Reading a nanobody interface on a putative endonuclease

A methionine begins the chain of our target, a putative endonuclease from Bacteroidota, and offers a binder both a greasy side chain and a backbone for hydrogen bonding. The rest of the site spreads over loops, strands and helices.

The target: MPYTVYILYSTKNEKIYIGFTSNLIERFKSHNYLSRESWTVRYRPWEVIYCEYFIDKADAMKRERALKSGQGRNWIHQKIIMEYHCIEFISA

The starting nanobody: QLQLVESGGGLVQPGGSLRLSCEASGFSVSRVLTYWYRQAPGKQRELVAFIDPQDNIQYADSVKGRFTISRDNAKNTVYLQMNSLRPEDTAIYYCVTHYIRRGRIYEYWGKGTPVTVSS

Nobody has measured binding here; every structure and outcome comes from computation. Numbering runs sequentially along each chain, without an antibody scheme.

At the outset, the binder's CDR1, CDR2 and nearby framework gather around the target's Met1, Pro2 and Tyr53 through Ile55. CDR3 reaches the target's strand residue Val48 and a helical patch of Leu24, Ile25 and Phe28. Each trial alters the best design so far, which we call the parent.

Trial 1 makes two swaps, R31T and I105P. Arg31 in CDR1 touches the target's Ile90, while Ile105 in CDR3 lies against the helical patch. What is the expected change in affinity?

Result: A predicted increase, and this variant becomes the parent. Thr31 only grazes Ile90, whereas Pro105 keeps the patch and adds the target's Val48. The binder's Tyr35 gains a hydrogen bond to the target's Met1 backbone, and its His98 now touches target Leu24 and hydrogen bonds to target Tyr53. Proline may steady the loop, but we cannot divide the credit between the swaps.

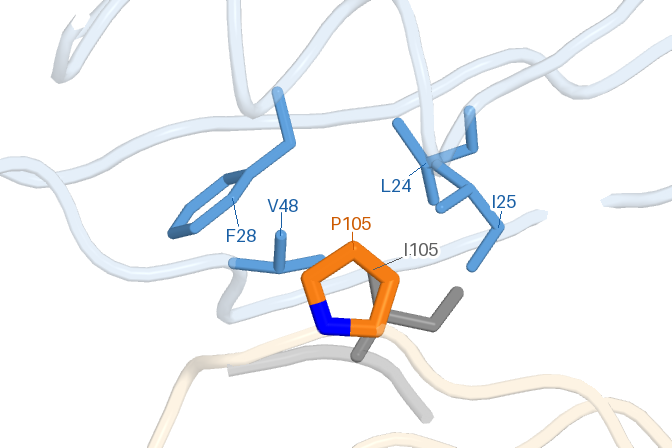
I105P, with the old side chain gray, the new one orange, and the target's Leu24, Ile25, Phe28 and Val48 blue. Only one of the repeated predictions is pictured each time, with dashes for its possible hydrogen bonds; the discussion ignores those that don't recur across predictions.

Trial 2 is P105S, replacing the ring that meets the target's helical patch and Val48 with a small polar side chain. Would it disrupt binding?

Result: Yes, predicted binding weakens, so proline stays. Ser105 reaches only the target's Leu24, which the binder's His98 no longer touches. Serine probably gives up both nonpolar surface and backbone restraint.

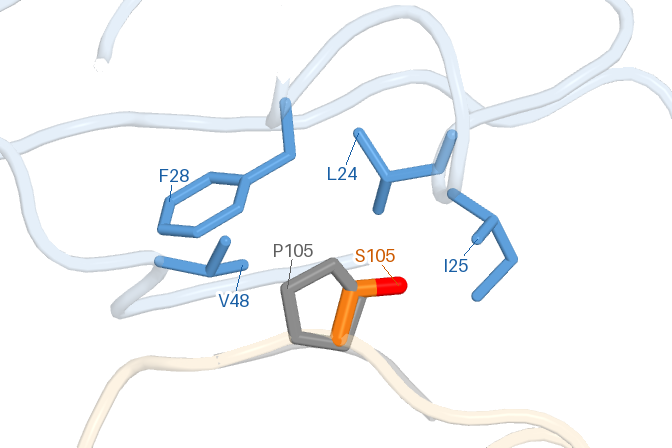
P105S beside the target's Leu24, Ile25, Phe28 and Val48.

Trial 3 is Q58Y. Gln58 in CDR2 rests against the target's Ile55 and hydrogen bonds to its backbone. Better, worse or a tie?

Result: Worse in the prediction, and the parent stands. Tyr58 still touches Ile55 but lacks the hydrogen bond. The binder's Tyr35 also leaves target Met1, and its His98 leaves target Leu24. Glutamine's flexible amide seems to reach a backbone partner that a stiff ring cannot.

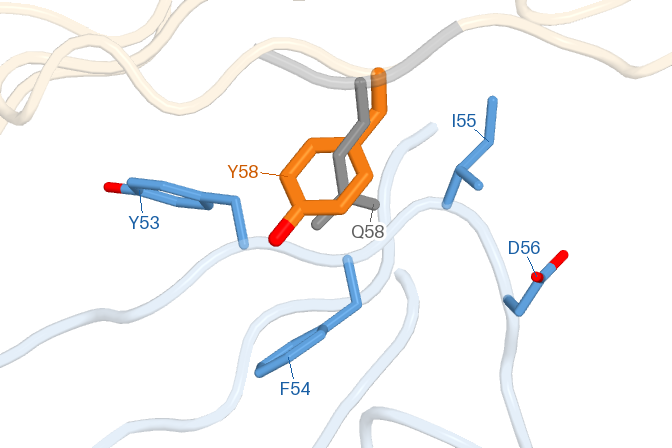
Q58Y with the target's Tyr53, Phe54, Ile55 and Asp56.

Trial 4 is H98L. His98 in CDR3 contacts the target's Met1, Leu24 and Tyr53, with a hydrogen bond to that tyrosine. Is the swap deleterious?

Result: No, it is predicted to be advantageous, and Leu98 joins the parent. Leucine sits against the target's Met1, Ile25 and Tyr53. The hydrogen bond to Tyr53 goes, as does the one from binder Tyr35 to Met1. In such greasy surroundings, a nonpolar fit is probably worth more than those bonds, since burying a polar group means stripping away its water.

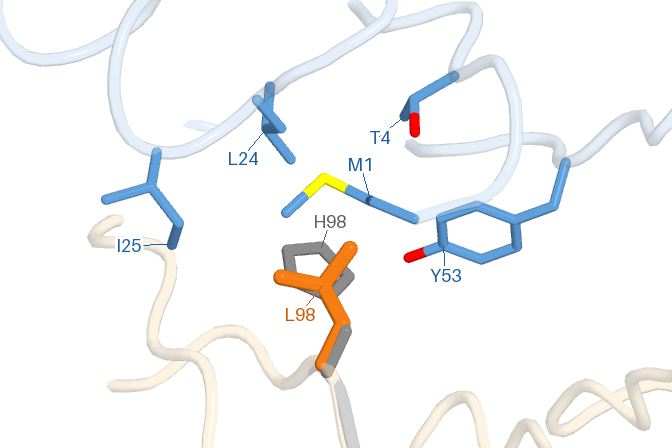
H98L among the target's Met1, Thr4, Leu24, Ile25 and Tyr53.

Trial 5 pairs R101Y with P105V. In CDR3, Arg101 has no lasting contact with the target, while Pro105 covers the helical patch and Val48. Should we worry about binding?

Result: Yes, it is predicted to worsen, and neither swap is kept. Tyr101 finds no steady partner, and Val105 holds the patch but misses the target's Val48. Losing proline is the likelier cause, though this pair does not isolate it.

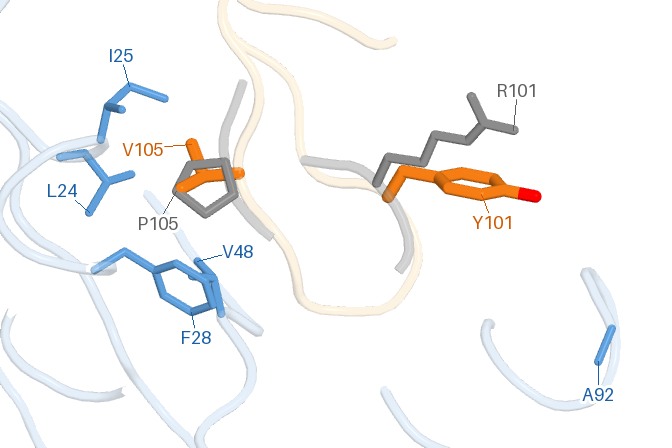
P105V and R101Y with the target's Leu24, Ile25, Phe28, Val48 and Ala92.

Trial 6 combines I100L and P105L. Ile100 in CDR3 lies on the target's strand residues Val48 and Cys51, and Pro105 bridges Val48 and the helical patch. Is the pair an improvement or a liability?

Result: A large predicted liability, so the parent stays. Leu100 merely brushes Val48 and loses Cys51, while Leu105 touches only the patch. The binder's Leu98 parts from target Tyr53, and its Arg104 from target Phe28. All these swapped side chains are nonpolar, which suggests a problem of shape at either position or both.

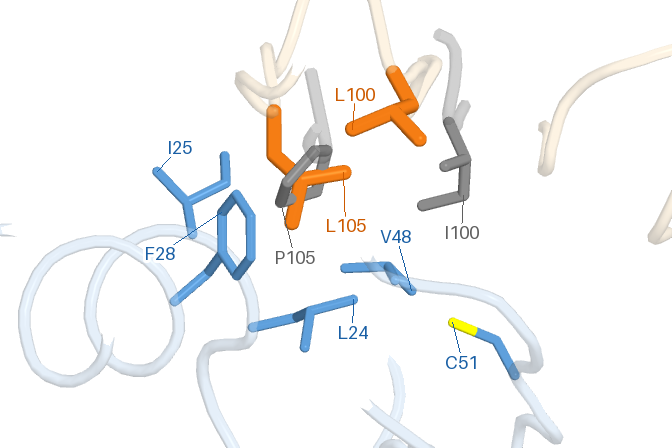
P105L and I100L with the target's Leu24, Ile25, Phe28, Val48 and Cys51.

Trial 7 is R104L. Arg104 in CDR3 leans on the target's Phe28. What change in affinity do we expect?

Result: None to speak of in the prediction, and Arg104 is retained. Leu104 meets the same ring. The contact probably needs only some hydrocarbon, which arginine's long stem also supplies, and owes little to charge.

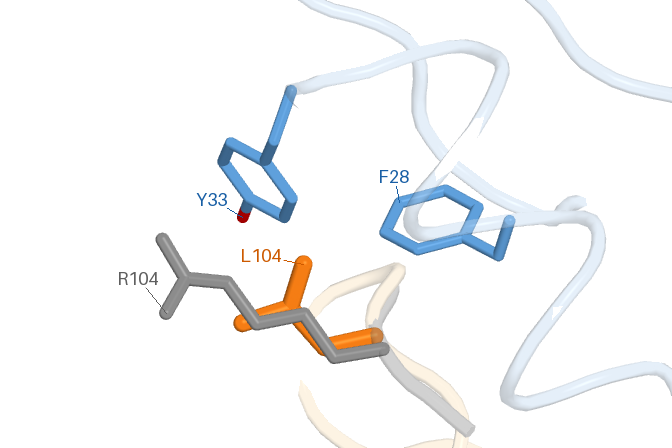
R104L near the target's Phe28 and Tyr33.

Trial 8 makes P105L alone, at the binder position spanning the target's Leu24, Ile25, Phe28 and Val48. Would this disrupt binding?

Result: Yes, predicted binding falls sharply, and proline remains. Leu105 touches the very same residues, although the binder's Arg104 loses Phe28. The contacts hardly explain so large a drop, so we infer that proline's compact shape or constrained backbone matters. This swap could by itself account for trial 6, leaving the effect of I100L unsettled.

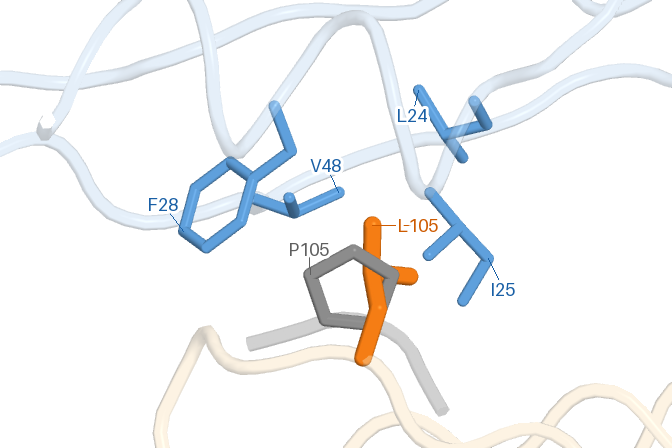
P105L against the target's Leu24, Ile25, Phe28 and Val48.

Trial 9 is L33Q, exchanging a hydrocarbon for an amide of similar size. Leu33 in CDR1 touches the target's Pro2 and Tyr53. Would you call it better, worse or a tie?

Result: Far worse, as modelled, and the swap is dropped. Gln33 keeps Tyr53 but loses Pro2, and the binder's Asp52 slips off Tyr53. Binder Tyr37 and Glu107 gain contact with target Met1, and binder Gln58 bonds to the Tyr53 backbone, without making up the loss. A polar group likely sits poorly between these rings.

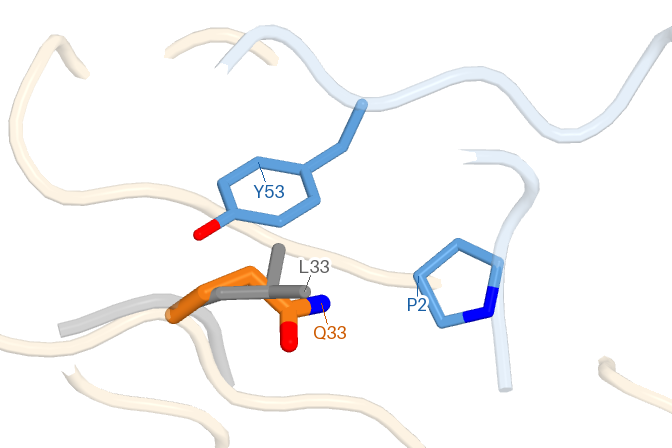
L33Q beside the target's Pro2 and Tyr53.

Trial 10 brings D52T and L98D. Asp52 in CDR2 contacts the target's Tyr53, and Leu98 in CDR3 meets its Met1, Ile25 and Tyr53. Is the combination deleterious?

Result: Yes, it is computed to be, and the parent is unchanged. Thr52 scarcely reaches Tyr53, and Asp98 keeps only Met1. Binder Tyr37 gains contact with Met1, and binder Gln58 a hydrogen bond to the Tyr53 backbone. Placing a charge in leucine's greasy seat is a plausible cause, though D52T may contribute.

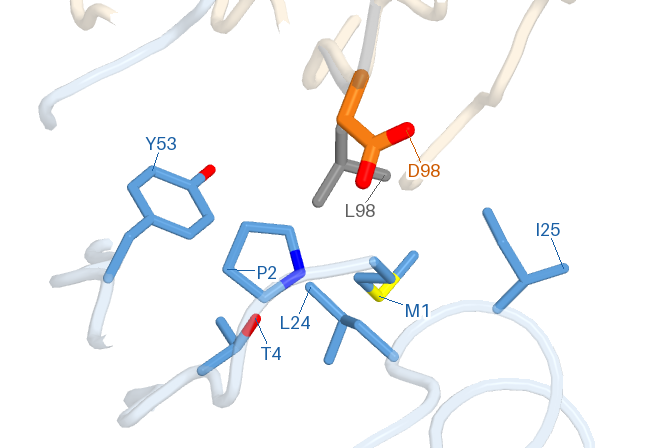
L98D among the target's Met1, Pro2, Thr4, Leu24, Ile25 and Tyr53.

Trial 11 is R101M, removing the charge from a CDR3 residue with no stable partner on the target. Is there cause for worry?

Result: No, predicted binding stays about the same, and the parent keeps Arg101. Met101 forms no persistent contact either, so this side chain seems to contribute little.

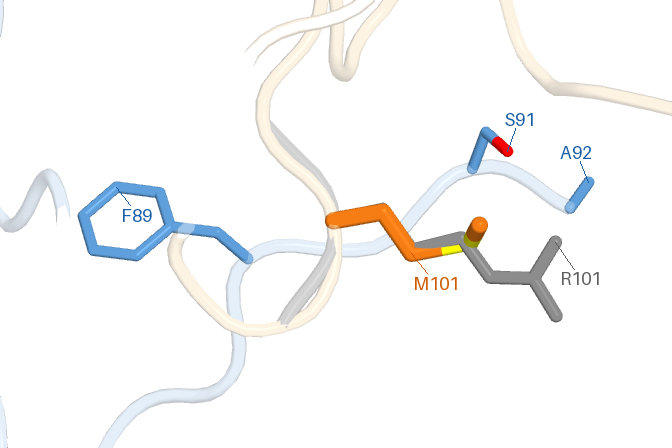
R101M with the target's Phe89, Ser91 and Ala92.

Trial 12 joins L33V to P105I. The binder's Leu33 touches target Pro2 and Tyr53, and its Pro105 touches the helical patch and Val48. Do these swaps help binding or hurt it?

Result: They are predicted to hurt, and both are discarded. Val33 loses Pro2, and Ile105 loses Val48. The backbone hydrogen bond between binder Gly103 and target Val48 disappears, binder Leu98 trades target Tyr53 for Leu24, and binder Arg104 leaves target Phe28. Valine may be too short and CDR3 may have shifted, but we cannot separate the effects.

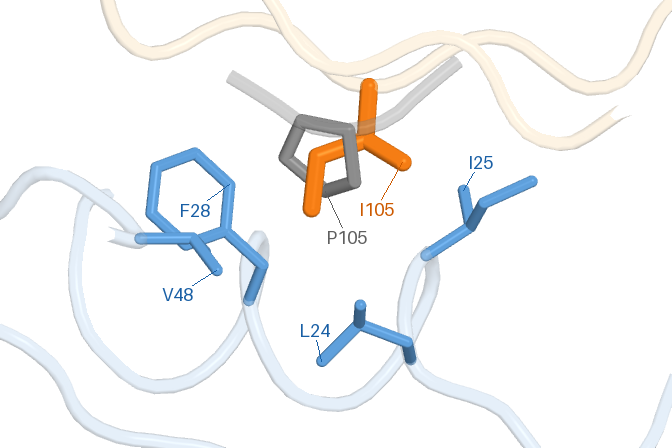
P105I beside the target's Leu24, Ile25, Phe28 and Val48.

Trial 13 is G103A, adding a methyl group where the CDR3 backbone hydrogen bonds to the backbone of the target's Val48. Which way should affinity move, if at all?

Result: Down, by prediction, so glycine stays. Ala103 preserves the bond and even adds contact with the target's Glu47, so the contacts do not explain the decline. Perhaps the loop needs backbone angles that glycine adopts more easily.

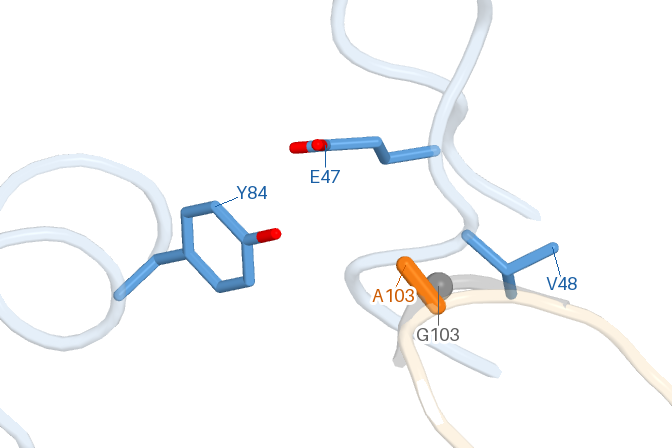
G103A with the target's Glu47, Val48 and Tyr84.

Trial 14 is Q58W, at the CDR2 glutamine that touches the target's Ile55 and bonds to its backbone. Would tryptophan disturb binding?

Result: Yes, modelled binding suffers, and Gln58 remains. Trp58 touches Ile55 without the hydrogen bond. The binder's framework Leu47 loses target Pro2 and Ile55, and its Phe50 loses target Tyr53. As with tyrosine, a bulky ring appears to cost the bond and unsettle other contacts.

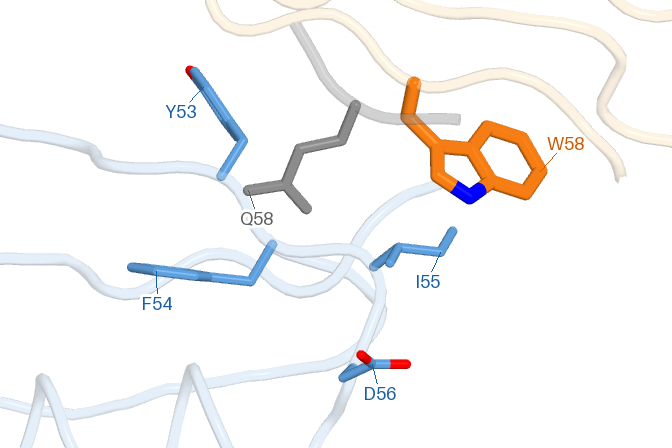
Q58W with the target's Tyr53, Phe54, Ile55 and Asp56.

Trial 15 makes G26Y and Y106F. Gly26 in CDR1 just grazes the target's Ala92, and Tyr106 in CDR3 just grazes its Ile25. Is this better, worse or a tie?

Result: A predicted tie, and neither swap is carried forward. Tyr26 has no steady contact, while Phe106 still only skims Ile25. Both positions are probably too peripheral for these changes to register.

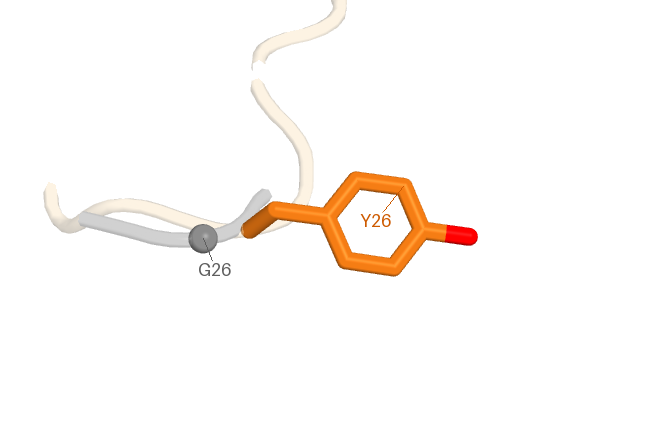
G26Y, with no target residue near enough to be drawn.

Trial 16 couples I100Y with P105I. The binder's Ile100 rests on target Val48 and Cys51, and its Pro105 on Val48 and the helical patch. Is this pair deleterious?

Result: Yes, according to the prediction, and the parent stands. Tyr100 leaves Cys51 but touches the target's Phe28, Glu47, Val48 and Phe89, with a hydrogen bond to Glu47 and a backbone-to-backbone bond to target Ile90. Ile105 misses Val48, and binder Gly103 exchanges its Val48 bond for one to target Tyr33. Binder Leu98 and Arg104 lose target Tyr53 and Phe28, respectively. The loop seems to settle less favorably despite its new contacts, and either swap could be responsible.

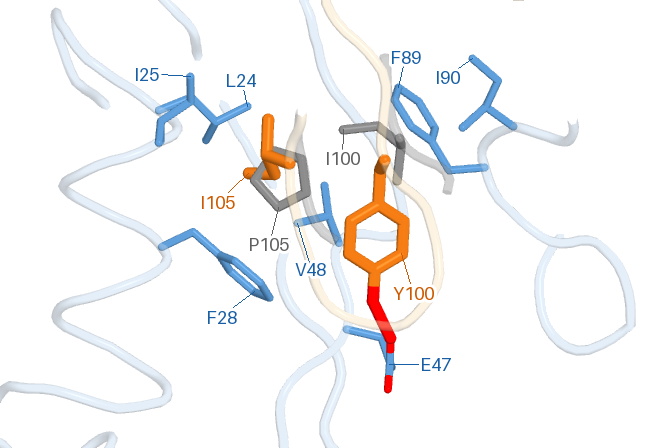
P105I and I100Y with the target's Leu24, Ile25, Phe28, Glu47, Val48, Phe89 and Ile90.

The best design is therefore the one from trial 4, carrying R31T, H98L and I105P. It is predicted to bind far better than the start, and its interface is modelled with confidence.

Its sequence: QLQLVESGGGLVQPGGSLRLSCEASGFSVSTVLTYWYRQAPGKQRELVAFIDPQDNIQYADSVKGRFTISRDNAKNTVYLQMNSLRPEDTAIYYCVTLYIRRGRPYEYWGKGTPVTVSS

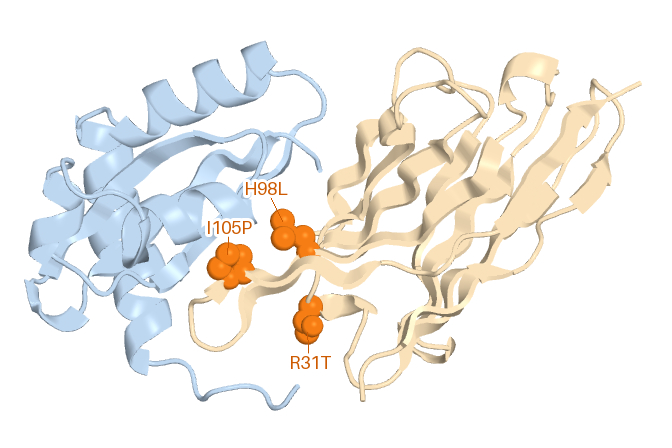
The whole final complex, with the target pale blue, the binder pale orange, and side chains that differ from the start as orange spheres.

So what does this target want? The predictions favor closely fitted nonpolar side chains on the binder: leucine at 33 against the target's Pro2 and Tyr53, leucine at 98 against its Met1, Ile25 and Tyr53, and proline at 105 across its helical patch and Val48. They also favor the binder's Gln58 and Gly103, which hydrogen bond to the target backbone at Ile55 and Val48. The binder's Ile100 is sensible to keep, though it is never changed alone, and its Tyr35, Tyr37, Leu47 and Phe50 line the interface untested. Binder positions 26, 101, 104 and 106 each tolerate a substitution without predicted gain.

The predictions disfavor polar replacements at binder positions 33 and 105, probably a charge at 98, large aromatics at 58, and even a methyl group at 103. At 105, being greasy is not enough: leucine reaches the same target residues as proline, yet is predicted to bind far worse.